Mutating a minibinder against a Bacteroides DUF2141 protein

The target is a DUF2141 domain-containing protein from unclassified Bacteroides.

Target sequence: MSGQSATLTIEITKIRFEKGWIRLGLYNHPDQFPVNPSRTYDFRKTSLKDGMMEIILDDILPGTYAISLLDDVNGNDQMDYKLVKIPGEGFGFSNNIKPGLKHPPYDQCSFLIPEGQYRIRIEMQYFGKKT

Starting minibinder: NKKKKKEKKEMKKKLKFKVKLQYMLLMQQMMNMEKMVSNYDPHSKEAKKLIKIIKKYFEKVFKELDDEFEKELKKIDKLQ

Modelled complex:
């Protein structure tokens, strides 16, 4: 029982900007999703290939999870949440759910991580048109 | 001292993540509402008026979120 472990590889695509950080929220409870993750991870963007980056999470207990992503282009202590045209920040959710009039539902974003190796793909989303 | 500074930094990091995602979700909600109104009749006077009301409402919501963020930051800075 207590020896079970999963390794999750997350392929993130359509990242528009090479600088800053990818911030990842991992959720294992529906009432935390999508803004209060049980774990957070930060990955500095390094050599992106065609807007693609891989993230590996080790030592995951097998089970049901959801993920939210934030493309934090500036990565500074200031909050870049003000409504400025084309702030360059993006977001993503597991199962590539696009938010509508409500928050993305946990049951639509959730997925099972089995024991061993598992791989998912999440597409980054942005508000403005790509230049 | 060092432990407390690290703890405050982690609290601020989680708060920033939460608020940034909340802003982005609210922004998406506002844009989706505006799109629904515009798909009905993109040039009608009534649609344009309603879009203006939607924008004004969300401006208030964003201001409230900004104020809440500032309050929570100050609380974290004051922890012993």
């Amino acid at each position: 029982m207590s020896g079970q472990s999963a390794t999750l590889t997350i392929e993130i695509t359509k990242i528009r900007f090479e600088k800053g950080w990818i911030r990842l929220g991992l959720y294992n409870h529906p009432d935390q999703f999508p803004v209060n993750p049980s774990r957070t991870y930060d990955f500095r963007k390094t050599s992106l290939k065609d807007g693609m980056m891989e993230i590996i999470l080790d030592d995951i207990l097998p089970g049901t999870y959801a993920i939210s992503l934030l493309d934090d282009v500036n990565g500074n202590d200031q909050m870049d949440y003000k409504l400025v045209k084309i702030p360059g920040e993006g977001f993503g959710f597991s199962n590539n759910i696009k938010p509508g009039l409500k928050h993305p539902p946990y049951d639509q974003c959730s997925f099972l991580i089995p024991e061993g190796q598992y791989r998912i793909r999440i597409e980054m989303q942005y508000f403005g048109k790509k230049t | 001292n060092k432990k407390k500074k690290k703890e405050k930094k982690e609290m601020k990091k989680k708060l920033k993540f939460k608020v940034k995602l909340q802003y982005m979700l609210l922004m998406q909600q506002m844009m989706n509402m505006e799109k629904m109104v515009s798909n009905y009749d993109p040039h009608s006077k009534e649609a344009k008026k309603l879009i203006k009301i939607i924008k004004k409402y969300f401006e208030k919501v964003f201001k409230e979120l900004d104020d809440e963020f500032e309050k929570e930051l100050k609380k974290i800075d004051k922890l012993q």

All structures and binding outcomes here are computed predictions rather than measurements.

Is binding enhanced by mutating the binder's V to R at position 19? Prediction: no, it is diminished. In the binder's first helix, V19 rests against target M79, and the variant has no reliable placement. A long, charged side chain probably suits this greasy contact poorly. The starting design remains the incumbent, the best so far.

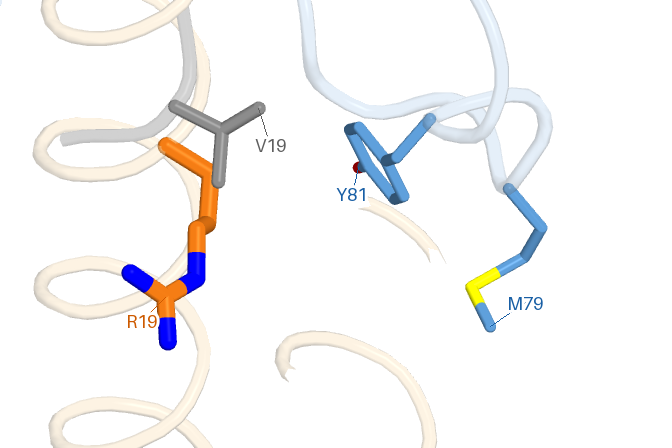
V to R at position 19 near target M79 and Y81, with the old side chain gray, the new one orange and target residues blue. In every panel, a dashed line is a polar contact in that particular model; a bond that most other predictions lack is treated as absent in the text.

True or false: with V to A at position 19, L to R at 21 and L to E at 25, the binder no longer binds as well as the incumbent. Prediction: true, it binds far less well. The original residues touch target M79, V35 and a patch of F93, P99, H103 and P104, respectively. The variant finds no convincing pose. Putting charges against largely nonpolar surfaces is a plausible cause, though no single mutation can be blamed.

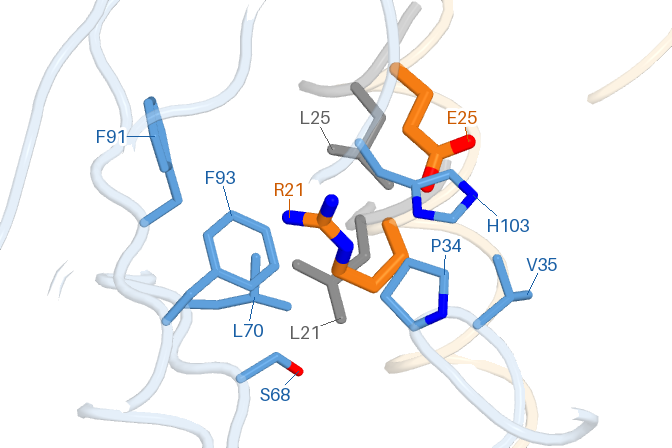
L to R at 21 and L to E at 25, with target residues including V35, F93 and H103.

Is K to I at position 20 tolerated without loss of affinity? Prediction: no, much affinity is lost. Binder K20 lies against target L70 and M79 and forms salt bridges with D72 and E89. Isoleucine cannot pair with those acids, which may be why the modelled complex becomes uncertain.

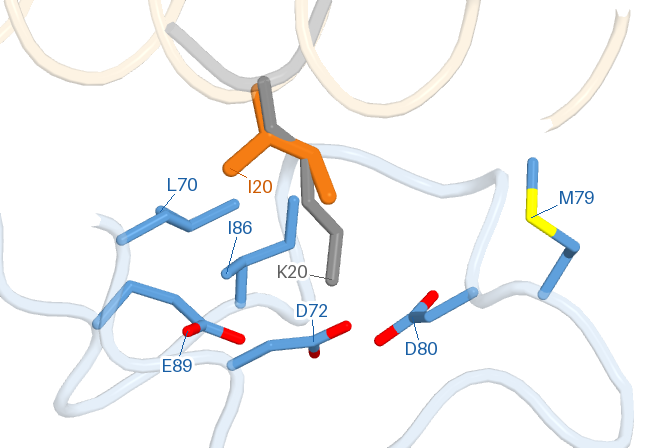
K to I at 20, with target L70, D72, M79 and E89.

How would Q to E at position 22 change engagement with the target? Prediction: it strengthens engagement. Glutamate keeps the glutamine's contact with target V35 and adds a hydrogen bond to H103. A carboxylate is a good partner for histidine, which may explain the gain. This variant becomes the incumbent.

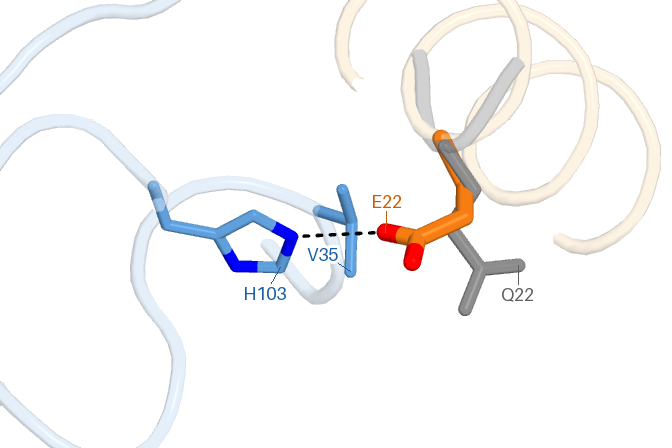
Q to E at 22, with target V35 and H103.

How do K to H at position 16, K to M at 20 and M to W at 31 change affinity? Prediction: they probably lower it. Binder H16 trades a salt bridge with target D77 for contact with M79, and W31 shifts from target F127 to G128. Binder M20 still reaches target L70 but forms neither salt bridge. That loss echoes the isoleucine variant, although any of the mutations could contribute.

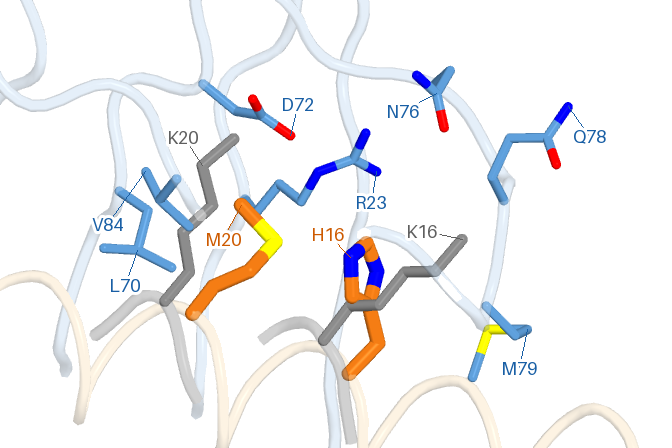
K to M at 20 and K to H at 16, with target residues including L70, D72 and M79.

How is the thermodynamic favourability of binding affected by E to D at position 22? Prediction: it goes down sharply. No dependable pose replaces the one in which glutamate meets target V35 and H103. Aspartate has the same charge but is one carbon shorter and less suited to a helix, so reach or helix stability may matter.

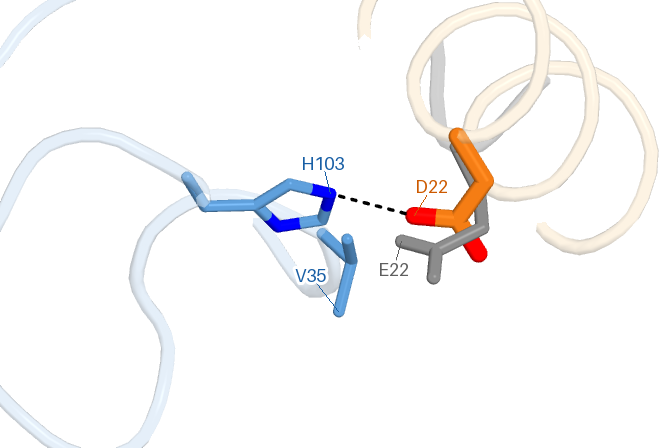
E to D at 22, with target V35 and H103.

Is binding enhanced by M to V at position 24? Prediction: no, it is essentially unaltered. Valine keeps target F91 and F127 while giving up L70, E89 and G90, and binder F17 gains contact with target T40. The methionine's extra reach appears dispensable, but the incumbent stays.

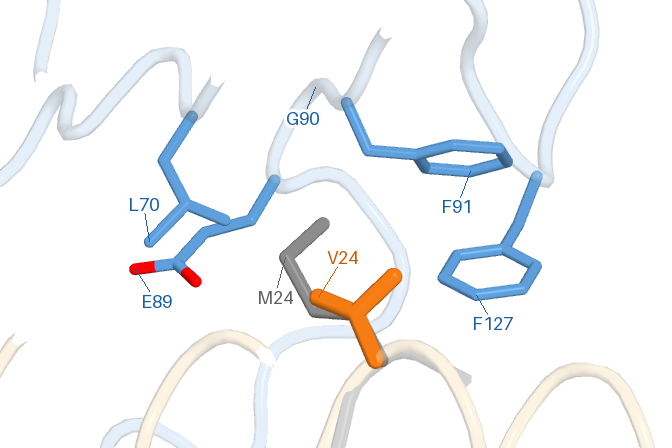
M to V at 24, with target L70, E89, G90, F91 and F127.

True or false: with F to Y at position 69, the binder no longer binds as well as the incumbent. Prediction: false, it binds about as well. On the binder's second helix, phenylalanine leans on target L83, whereas tyrosine only grazes D77 and M79. The added hydroxyl seems to offer little, and it is not kept.

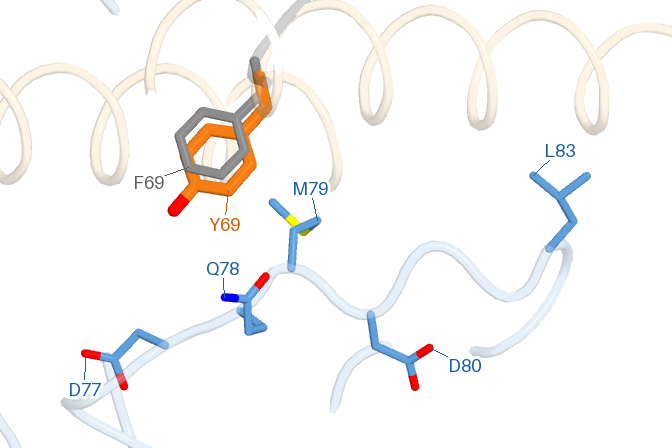
F to Y at 69, with target D77, M79 and L83.

Is E to D at position 70 tolerated without loss of affinity? Prediction: yes, with affinity about unchanged. Neither acid makes lasting contact with the target from this second-helix site, so shortening it probably costs nothing. The incumbent keeps glutamate.

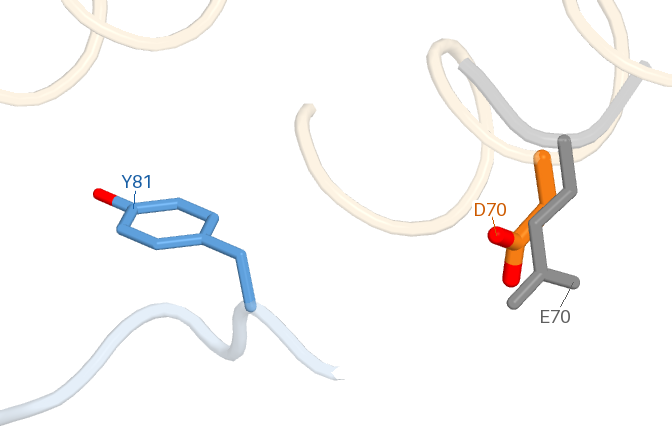
E to D at 70, with target Y81.

How would M to L at position 36 change engagement? Prediction: it leaves engagement about the same. Both side chains sit against target L101, which apparently accepts either nonpolar partner. Methionine stays.

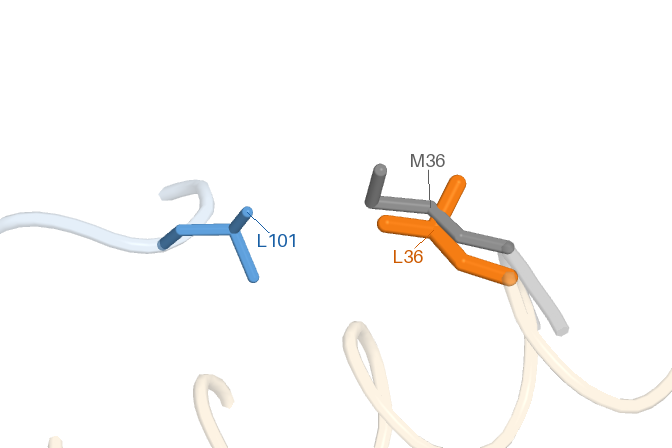
M to L at 36, with target L101.

How does Q to V at position 28 change affinity? Prediction: it probably raises it. Valine retains the contacts with target P99 and F127 and adds F91 and G100. Nearby, binder N32 loses a hydrogen bond to the target's G100 backbone but gains contact with L101. A compact nonpolar group likely fits among these rings better than a polar amide. This variant is the new incumbent.

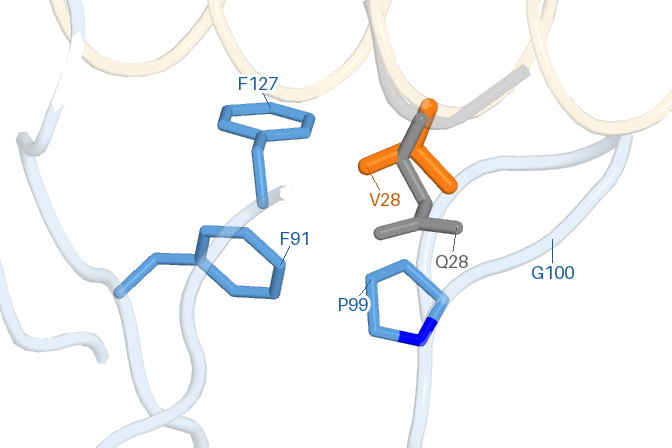
Q to V at 28, with target F91, P99, G100 and F127.

How is the favourability of binding affected by K to P at position 18? Prediction: it goes down steeply. Proline keeps target V35 but loses N36, and binder K14 loses its hydrogen bond to the target's S38 backbone. Proline lacks the backbone NH that a helix needs, so distortion of the main binding helix is a likely cause.

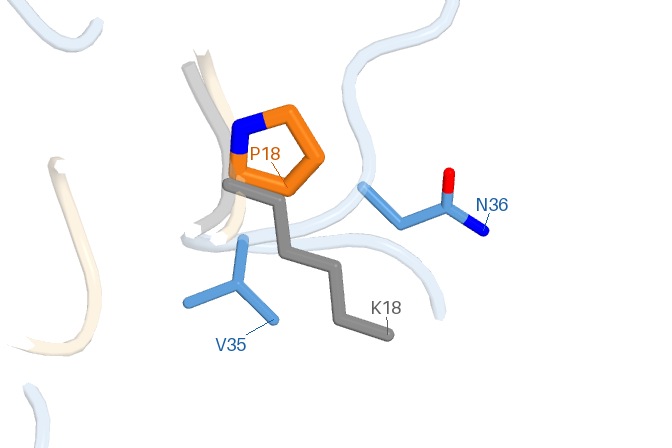
K to P at 18, with target V35 and N36.

Is binding enhanced by K to R at position 18, M to F at 24 and V to T at 28? Prediction: no, it is greatly diminished. Binder R18 preserves the contacts with target V35 and N36. Binder F24 touches only target F91 and F127, while T28 loses F91 and G100. Valine at 24 shed the same contacts harmlessly, so the ring's bulk or the threonine's polarity may be at fault, but their effects cannot be separated.

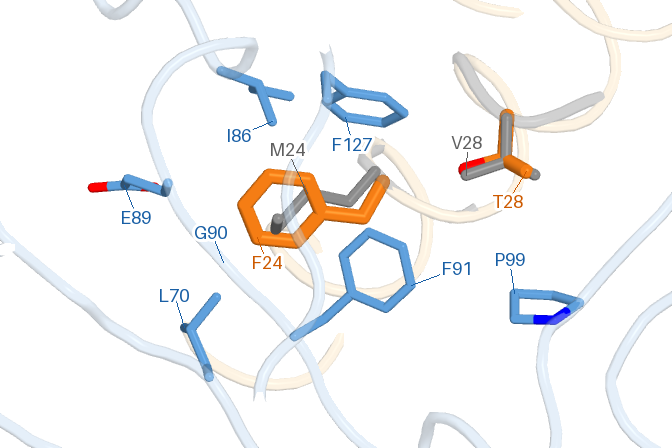
M to F at 24 and V to T at 28, with target residues including F91, P99 and F127.

True or false: with K to V at position 12, K to Q at 18 and Y to I at 23, the binder no longer binds as well as the incumbent. Prediction: true, it binds less well. Position 12 loses target M79, position 18 gives up V35 while hydrogen bonding to N36, and position 23 moves from K85 to L83. Binder E22 also loses target V35. Thinner nonpolar packing may outweigh the new hydrogen bonding, though the responsible mutation is unknown.

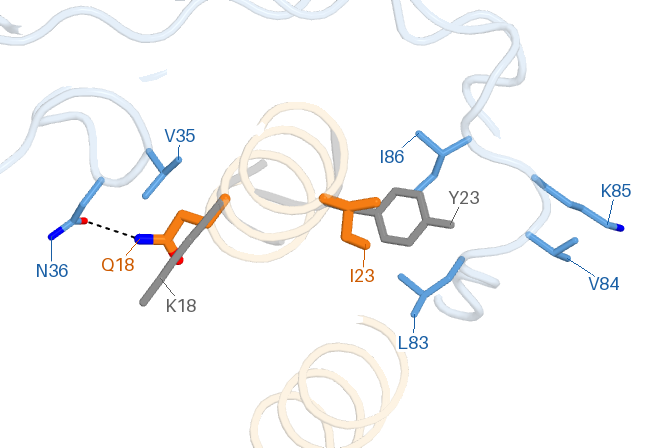
Y to I at 23 and K to Q at 18, with target V35, N36, L83 and K85.

Is E to K at position 70 tolerated without loss of affinity? Prediction: yes, with affinity roughly unchanged. In this comparison glutamate touches target Y81, while lysine has no stable partner. Since both shortening and charge reversal make little difference, the site looks peripheral. The incumbent is retained.

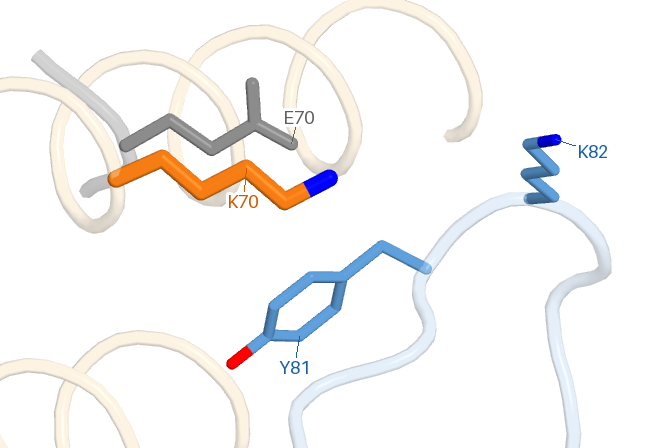
E to K at 70, with target Y81 and K82.

How would K to R at position 20, L to M at 21 and M to V at 24 change engagement? Prediction: they strengthen it. Binder R20 keeps target L70 and the salt bridges to D72 and E89. Binder M21 extends beyond target V35 to S68, L70 and F93, while V24 touches only F91. Flexible methionine may take over packing on L70 that the smaller valine gives up. Valine alone made little difference earlier, but the gain can only be credited to the combination, which becomes the incumbent.

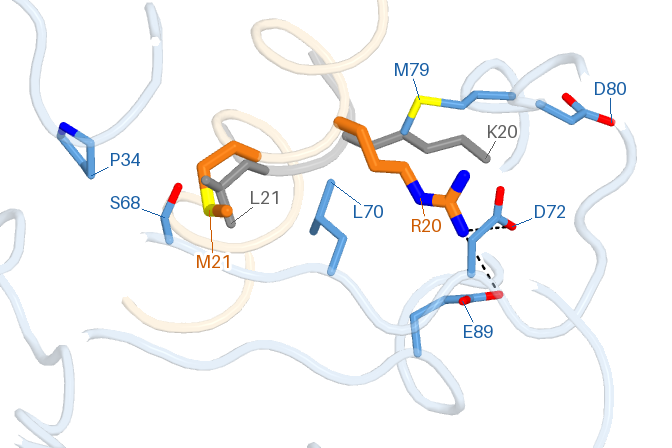
K to R at 20 and L to M at 21, with target S68, L70, D72 and E89.

How does K to Y at position 16 change affinity? Prediction: it probably leaves it unchanged. Tyrosine keeps the contact with target M79 and also touches and hydrogen bonds to D72. The contacts do not explain why this brings no gain. Lysine stays.

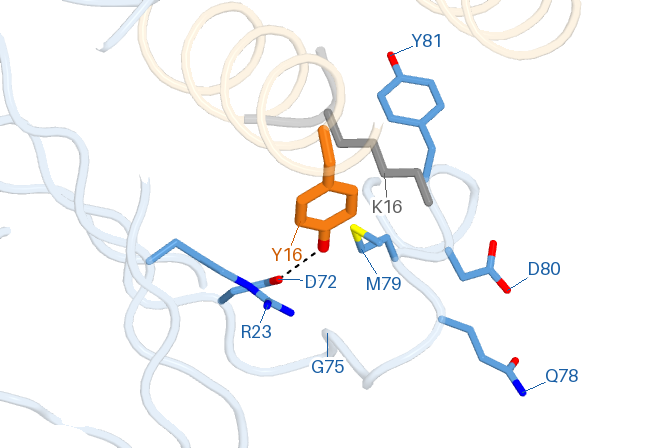
K to Y at 16, with target residues including D72 and M79.

How is the favourability of binding affected by F to H at position 17? Prediction: it goes down. Phenylalanine nestles among target R23, L24, G25, P37, T40 and L70. Histidine gains a hydrogen bond to target S68 but loses G25 and L70, suggesting that this site prefers a larger, less polar ring. The incumbent stands.

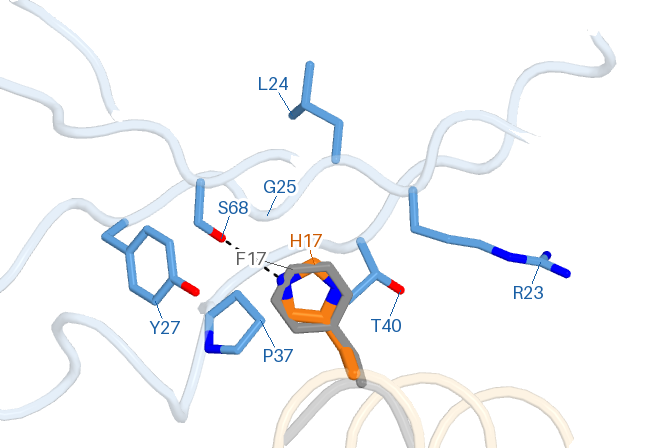
F to H at 17, with target residues including R23, G25, P37 and S68.

The best design overall carries K to R at position 20, L to M at 21, Q to E at 22, M to V at 24 and Q to V at 28. It is predicted to bind far better than the starting design, with a confidently modelled interface.

Final sequence: NKKKKKEKKEMKKKLKFKVRMEYVLLMVQMMNMEKMVSNYDPHSKEAKKLIKIIKKYFEKVFKELDDEFEKELKKIDKLQ

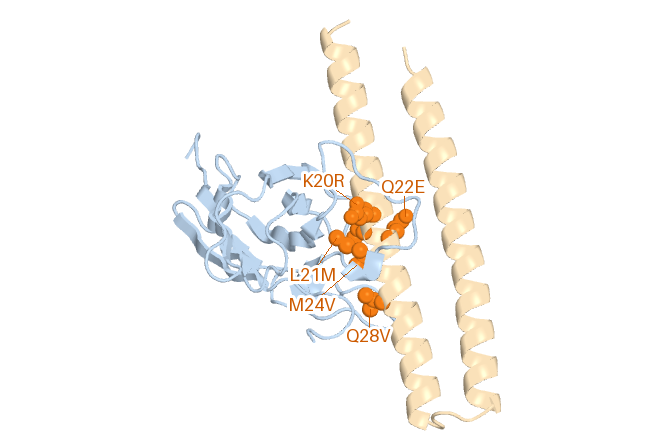
The whole final complex, with the target pale blue, the binder pale orange and side chains that differ from the start as orange spheres.

The predictions favor an unbroken first helix that lays nonpolar side chains along the target's strands and loops. On the binder, they favor phenylalanine at 17 near target G25 and L70, valine at 19 near M79 and Y81, and compact valine at 28 among F91, P99 and F127. Methionine at 21, valine at 24 and leucine at 25 complete the packing around target F91 and F93, though the evidence for 21 and 25 comes from combined mutations.

They also favor a long, positive side chain at binder position 20, facing target D72 and E89, and glutamate at 22 beside target V35, although its hydrogen bond to H103 is absent from the final model. Binder positions 16, 36, 69 and 70 tolerate the single mutations tried. The predictions argue against proline at 18, arginine at 19, histidine at 17, aspartate at 22 and an uncharged residue at 20, and more tentatively against charges at 21 and 25.